Researcher: The site on sulfur reduction protein DsrE is mostly helical and rich in acidic side chains, with a few hydrophobic and basic ones among them. How does a minibinder cover such a surface without leaving charged groups short of partners?

The target sequence is MVSEGGNIVAKKFLFVVNNGPEDPNRATVPFLTAKALIEKGQEVAIWLYNNSVYLVKENAYQYVQAPGLPPLEDLLLFCCDTHKMPVYIGVSCAVGRGLVDLQHKPLVTFSYGELKSPPDLAQLMMEADDVVGF

The starting binder, 77 residues long, is MTREERKREFLRIKVEARRAVRRLLGEAFEELREANGGRLSLRTQHELGDFAPEIMRELDKALDEAYERRERERERQ

The two are predicted to dock like this:
């Protein structure tokens, strides 16, 4: 990749991810894409809503494996453990799935991410250079 | 404890061990970055990041083998 003046200008991407373990291909592609962007020197953050809130739950993400794609666990290790990609968990979606109680206390272990609400998503969308839906 | 109870306890402990090692890998990567003046090439950072899954697979293998060895020893007693 060649940038203007020989420098890479980092862009801020926000991925809004919909699909969970029930669709391993669609659950995995946003993290694979995030890894590729990170490798190109870009910033990525992921917002999880709907069934994708399971993708950071202990004992769930470990079993997401689509044929021909890396395991989700490996992508989370790269993106989140070694490269500190922020992951945000839509709290209303987690409550509706029994993963978080009405007082926003986790009822399960989330290995990654932090609980956030719709005003936080709006702020993240305003701060991003690109917002991409998965 | 029964065999089923020992297996459940082992799996619970394995989750905790995996979580601890994931945290340590993240800390080790930060320490390596800092030891190099806060700068690692993009290629070096990505190569180190790609070792993390391999390390976790070796951890899983070692834990599973230790548990199974322990169970075989119990069956002989």
């Amino acid at each position: 990749m060649v940038s203007e003046g020989g420098n890479i200008v980092a862009k801020k991407f926000l991925f809004v991810v919909n699909n969970g373990p029930e669709d391993p291909n669609r659950a995995t592609v946003p993290f694979l894409t995030a890894k590729a962007l990170i490798e190109k020197g870009q910033e990525v953050a992921i917002w999880l809503y709907n069934n994708s809130v399971y993708l950071v739950k202990e004992n769930a993400y470990q079993y997401v494996q689509a044929p021909g794609l890396p395991p989700l666990e490996d992508l989370l290790l790269f993106c989140c453990d070694t490269h500190k990609m922020p992951v945000y968990i839509g709290v209303s979606c987690a409550v509706g799935r029994g993963l978080v109680d009405l007082q926003h206390k986790p009822l399960v272990t989330f290995s990654y991410g932090e609980l956030k609400s719709p005003p936080d998503l709006a702020q993240l969308m305003m701060e991003a250079d690109d917002v991409v839906g998965f | 404890m029964t065999r089923e109870e020992r297996k459940r306890e082992f799996l619970r402990i394995k989750v905790e061990a995996r979580r601890a090692v994931r945290r340590l890998l993240g800390e080790a990567f930060e320490e390596l970055r800092e030891a190099n003046g806060g700068r690692l090439s993009l290629r070096t950072q990505h190569e180190l990041g790609d070792f993390a899954p391999e390390i976790m697979r070796e951890l899983d293998k070692a834990l599973d083998e230790a548990y199974e060895r322990r169970e075989r020893e119990r069956e002989r007693q």

Modeller: We can weigh one edit at a time against the parent sequence, meaning the best design so far. Every structure and binding effect here is a prediction, with no binder made or tested.

Researcher: What does Val15→Ser do in the binder's first helix?

Modeller: It is expected to enhance affinity, and is carried forward. Valine only packs against the target's Glu58, whereas serine hydrogen-bonds to it, and a hydroxyl is probably the better neighbour for a carboxylate. Elsewhere, binder Arg19 and Ala52 gain contacts while Arg22 and Met56 lose some packing.

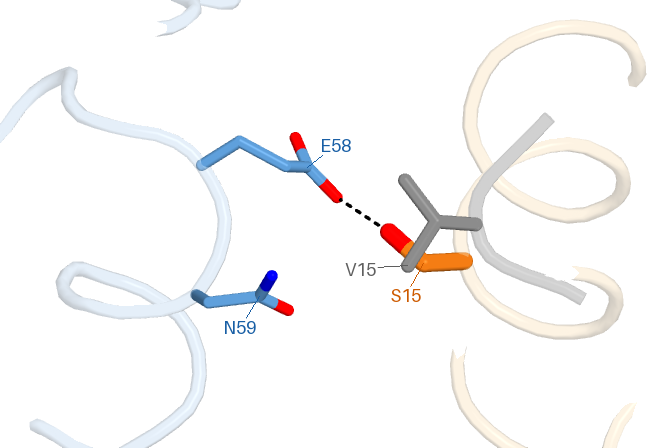
Val15→Ser near target Glu58 and Asn59, with the old side chain gray, the new one orange and target residues blue. Throughout, dashed lines are the polar contacts of just the one model drawn; the text counts only contacts that most of the models share.

Researcher: And Arg22→His, further along that helix?

Modeller: The mutant is a far poorer predicted binder, with no reliable pose. In the parent sequence, arginine lies against target Leu77 and hydrogen-bonds to Tyr112. Histidine is shorter and mostly neutral, so it may be unable to do both.

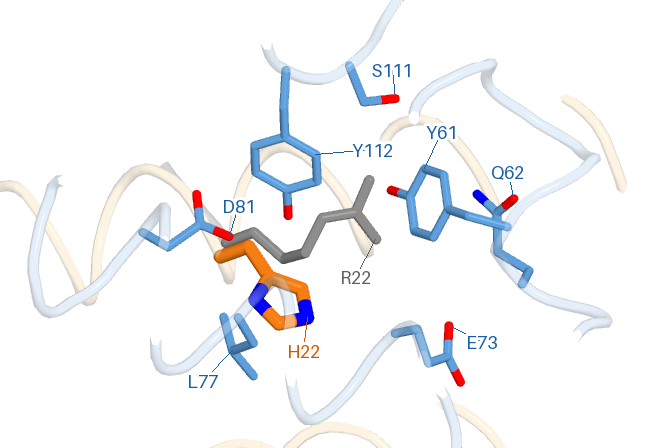
Arg22→His overlaid on the parent pose, near target Tyr61, Leu77, Asp81 and Tyr112.

Researcher: What about Met56→Lys in the second helix?

Modeller: The modelled interaction gets much weaker, and the binder's placement becomes uncertain. Methionine only grazes target Leu77, too little contact to explain this. A charge may be unwelcome beside that leucine, or may disturb the binder's own packing.

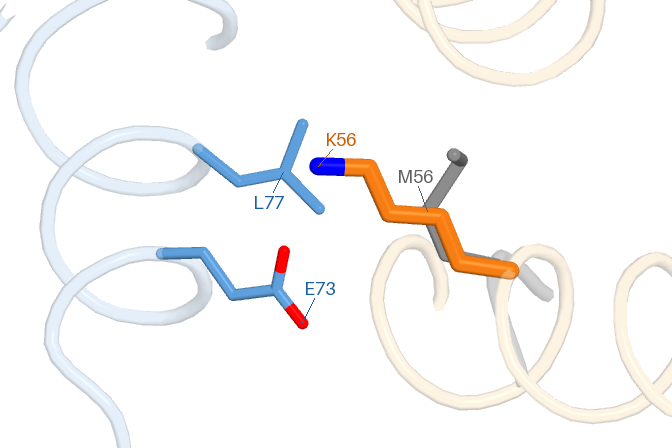
Met56→Lys overlaid on the parent pose, near target Glu73 and Leu77.

Researcher: How does Arg22→Asp compare with the parent sequence?

Modeller: It is predicted to destabilize the complex severely, leaving no clear binding geometry. Aspartate probably lacks the reach for arginine's contacts with target Leu77 and Tyr112, and it brings negative charge toward Glu58 and Asp81.

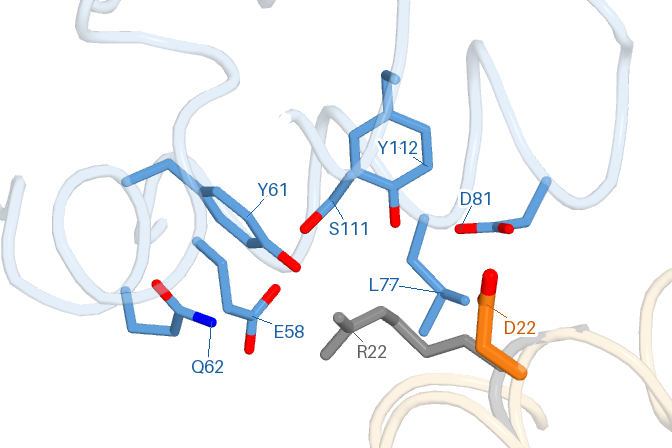
Arg22→Asp overlaid on the parent pose, near target Glu58, Leu77, Asp81 and Tyr112.

Researcher: What follows from His46→Asn in the second helix?

Modeller: This mutant is a better predicted binder and becomes the parent sequence. Asparagine keeps histidine's packing against target Glu39 and Phe78, and adds hydrogen bonds to the Glu39 backbone and to His83. Its compact amide can both donate and accept, which seems to suit these partners.

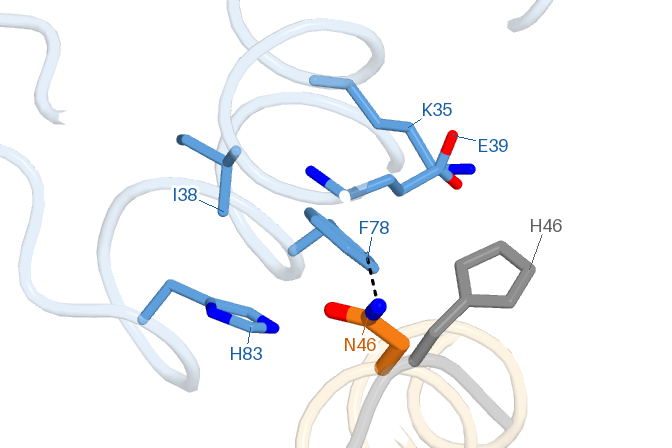
His46→Asn near target Ile38, Glu39, Phe78 and His83.

Researcher: And Pro53→His, in the same helix?

Modeller: Affinity is expected to fall sharply, and no dependable pose emerges. Proline rests against target Asp74 and Leu77. A larger, polar ring may not fit there, and removing proline could also reshape the helix.

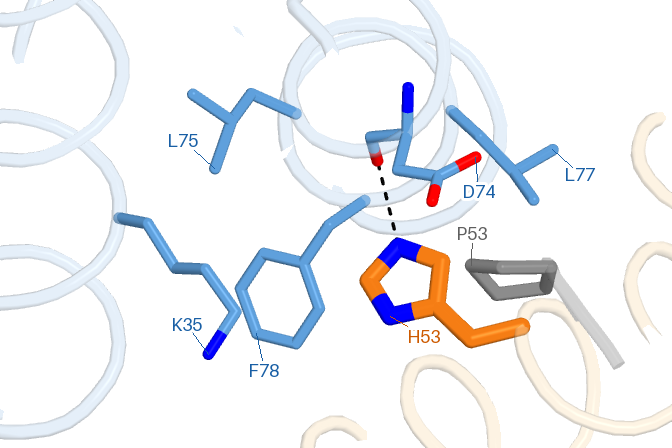
Pro53→His overlaid on the parent pose, near target Asp74, Leu77 and Phe78.

Researcher: What happens with Gly26→Tyr in the first helix?

Modeller: Predicted affinity is about the same, so glycine stays. Tyrosine packs against target Asp81 and Lys84, which glycine hardly reaches, and binder Glu30 also meets Lys84. However, binder Ser15 loses its hydrogen bond, and Arg22 trades the target's Glu73 backbone and Asp81 for Glu58 and Tyr61. Gains and losses may cancel.

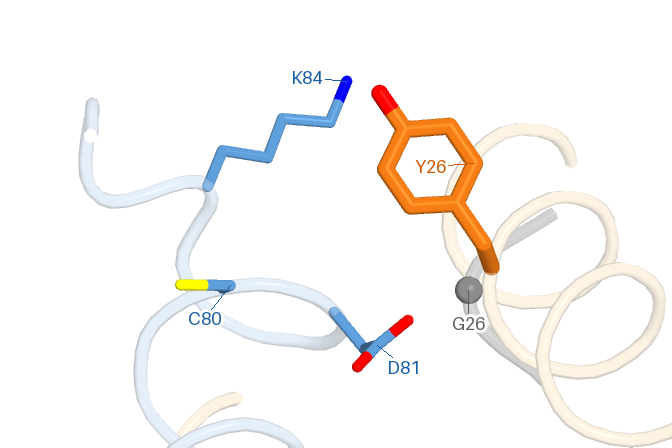
Gly26→Tyr near target Cys80, Asp81 and Lys84.

Researcher: What about Phe29→Ile, a turn further on?

Modeller: The modelled interaction gets stronger, and isoleucine is kept. Both side chains pack against target Thr82, but binder Gln45 now hydrogen-bonds to the Thr82 backbone and touches His83. The smaller hydrophobic group may let this end of the binder settle closer.

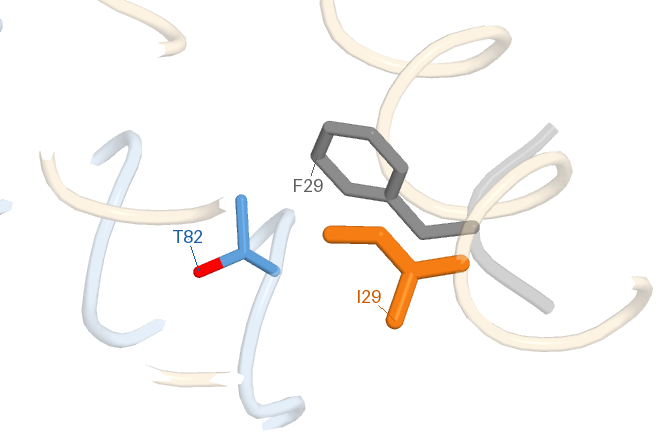
Phe29→Ile beside target Thr82.

Researcher: How does Arg19→Met fare in the first helix?

Modeller: It is expected to reduce affinity, so arginine remains. Methionine preserves the packing against target Glu58 and even adds Thr109. The likely cost is the loss of positive charge near Glu58, although arginine makes no salt bridge there.

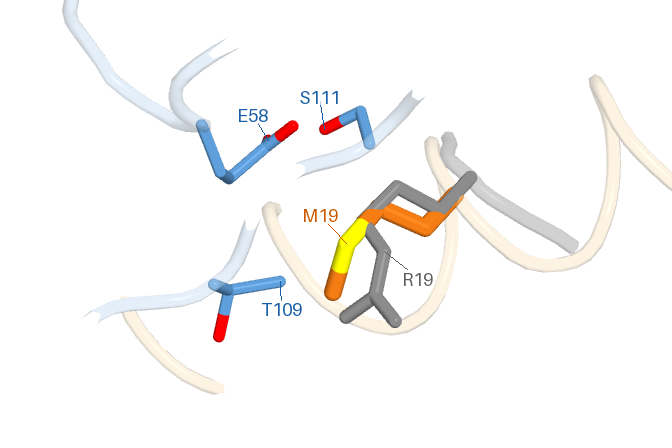
Arg19→Met near target Glu58, Thr109 and Ser111.

Researcher: And Asn46→Phe?

Modeller: Predicted binding is far weaker, without a convincing pose. Phenylalanine's side chain cannot reproduce asparagine's hydrogen bonds to the target's Glu39 backbone and His83. It is also bulkier and less polar than the earlier histidine, so it may crowd this spot.

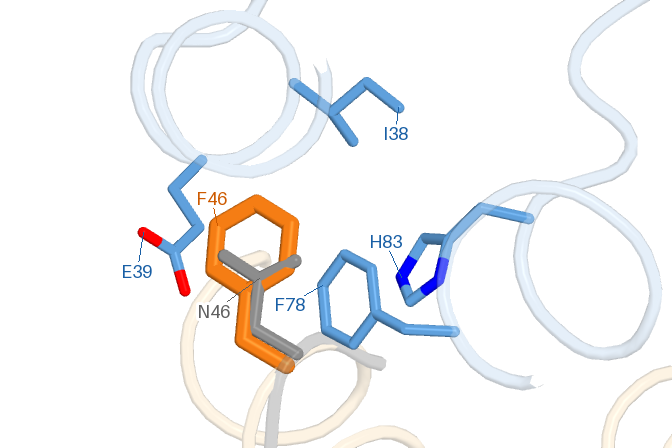
Asn46→Phe near target Ile38, Glu39, Phe78 and His83.

Researcher: What does Gly26→Asp do?

Modeller: It is predicted to destabilize the complex greatly, and the pose is left unresolved. Glycine sits just within reach of target Asp81 and Lys84. Since tyrosine is tolerated here, repulsion from Asp81 is a likelier cause than size.

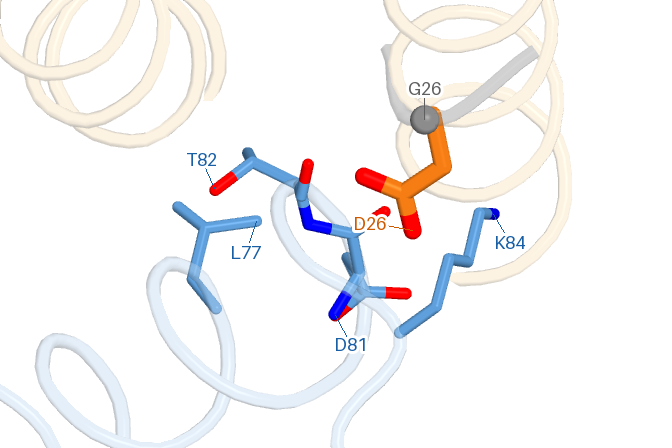
Gly26→Asp overlaid on the parent pose, near target Asp81, Thr82 and Lys84.

Researcher: And its neighbour, Leu25→Trp?

Modeller: This edit is predicted to stabilize the complex and joins the parent sequence. Leucine merely brushes target Leu77, while tryptophan packs against Asp81 and hydrogen-bonds to Thr82. A broad ring carrying a donor seems well matched to this polar stretch. Binder Gly26 and Glu30 also engage target Lys84, and Met56 packs against Leu77 again, though Gln45 loses its bond to Thr82.

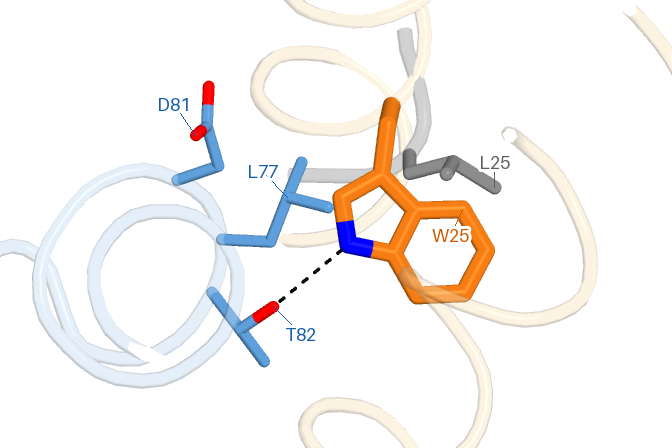
Leu25→Trp near target Leu77, Asp81 and Thr82.

Researcher: What about Gln45→Lys in the second helix?

Modeller: The modelled interaction is essentially unchanged, and glutamine stays. Either side chain lies against target His83, so the added charge apparently finds no useful partner. Binder Glu30 loses its contact with Lys84 at no evident cost.

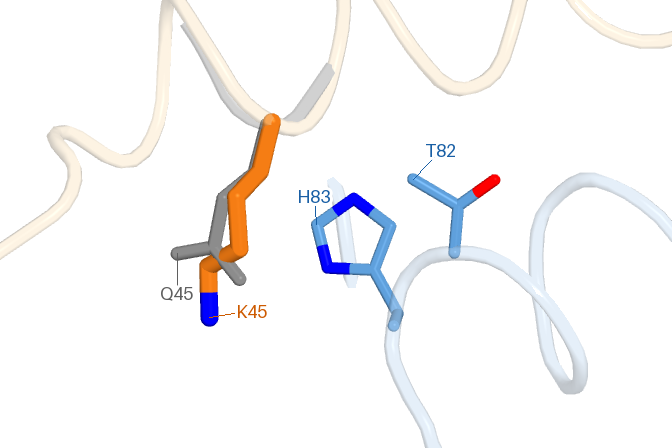
Gln45→Lys near target Thr82 and His83.

Researcher: And Leu42→Phe, a turn earlier?

Modeller: The mutant is a poorer predicted binder, so leucine is retained. Leucine touches both Lys40 and Gly41 of the target, but phenylalanine touches only Gly41. A flat, rigid ring may follow this helix end less well.

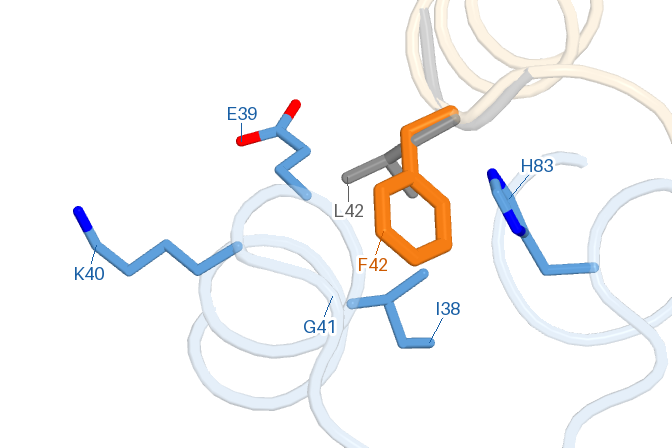
Leu42→Phe near target Glu39, Lys40 and Gly41.

Researcher: How about Arg23→Ala in the first helix?

Modeller: Little change in affinity is expected, and the edit is not adopted. Neither residue makes a lasting contact with the target, which probably explains why this charge is dispensable.

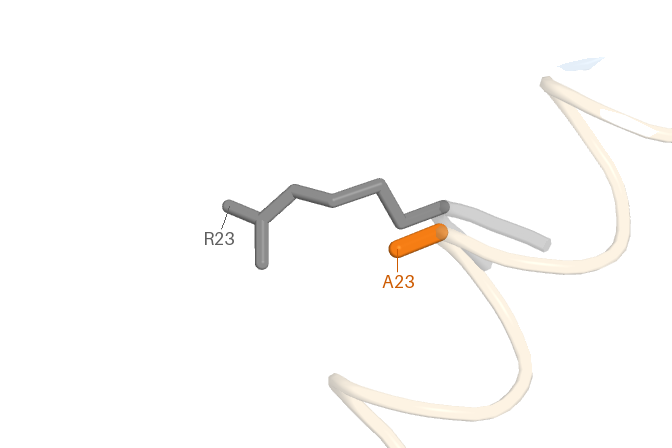
Arg23→Ala, with no target residue close enough to be drawn.

Researcher: And Gln45→Ala?

Modeller: It is a comparable predicted binder, so the parent sequence stands. Glutamine's packing against target His83 gives way to a hydrogen bond from the binder's backbone to that residue. With lysine also tolerated, this side chain seems to matter little.

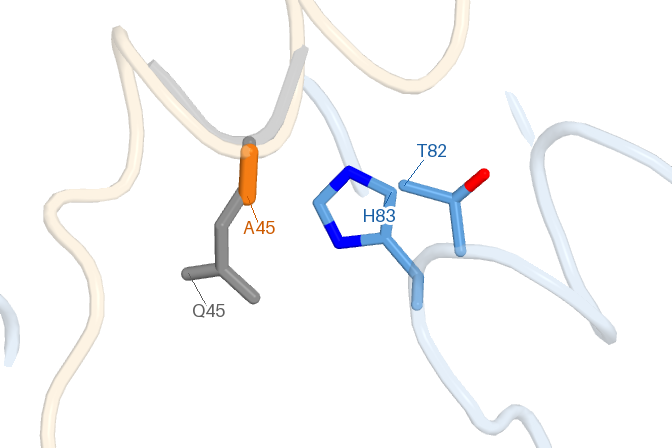
Gln45→Ala near target Thr82 and His83.

Researcher: What does Arg22→Gly do?

Modeller: The modelled interaction weakens drastically, with no trustworthy pose. In the current parent sequence, arginine forms a salt bridge with target Glu58, hydrogen-bonds to Tyr61 and packs against Leu77 and Asp81. Glycine offers none of this and may loosen the helix. Like histidine and aspartate, it lacks a long, positively charged side chain.

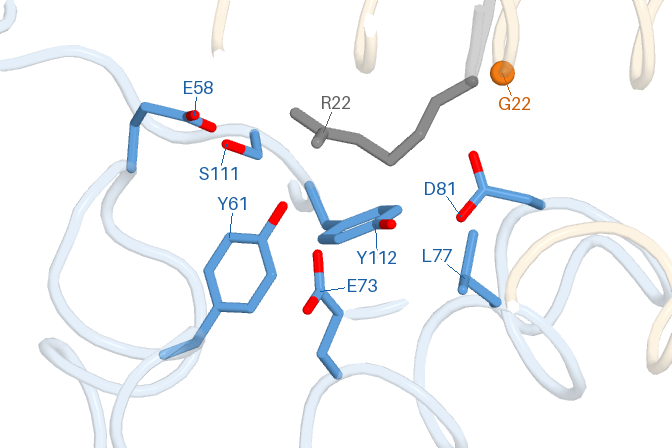
Arg22→Gly overlaid on the parent pose, near target Glu58, Tyr61, Leu77 and Asp81.

Researcher: Which design comes out best overall?

Modeller: The one combining Val15→Ser, Leu25→Trp, Phe29→Ile and His46→Asn. It is a far better predicted binder than the starting design, and its interface is modelled with confidence.

Its sequence is MTREERKREFLRIKSEARRAVRRLWGEAIEELREANGGRLSLRTQNELGDFAPEIMRELDKALDEAYERRERERERQ

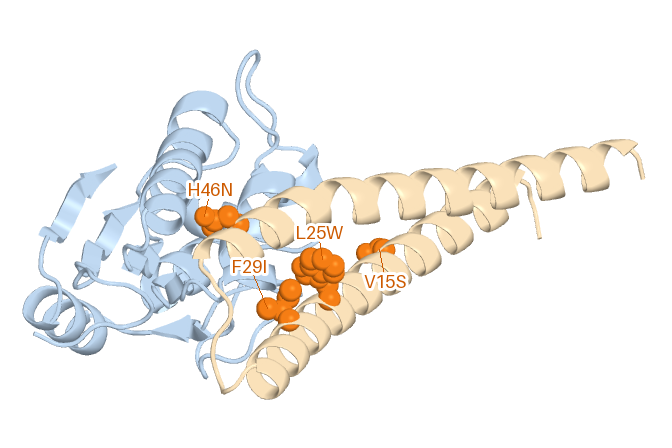
The final complex, with the target pale blue, the binder pale orange and side chains that differ from the start as orange spheres.

Researcher: So what does this target want from a binder?

Modeller: On the binder's first helix, the predictions favor a long, cationic Arg22 reaching across target Glu58, Tyr61, Leu77 and Asp81. They also favor a small hydroxyl at 15 and arginine at 19 beside Glu58, and tryptophan at 25 and isoleucine at 29 against Thr82.

On the second helix, they favor a compact amide at 46 between the target's Glu39 backbone and His83, leucine at 42, and Pro53 and Met56 against Leu77. Binder Arg18, Asp50 and Arg57 form salt bridges with target Glu73, Lys35 and Asp74, respectively, though no edit probes them. Positions 23 and 45 look permissive.

The predictions argue against shortening Arg22, removing the charge at 19, or placing acids at 22 or 26 near target Asp81. They also disfavor phenylalanine at 42 or 46, histidine at 53 and lysine at 56.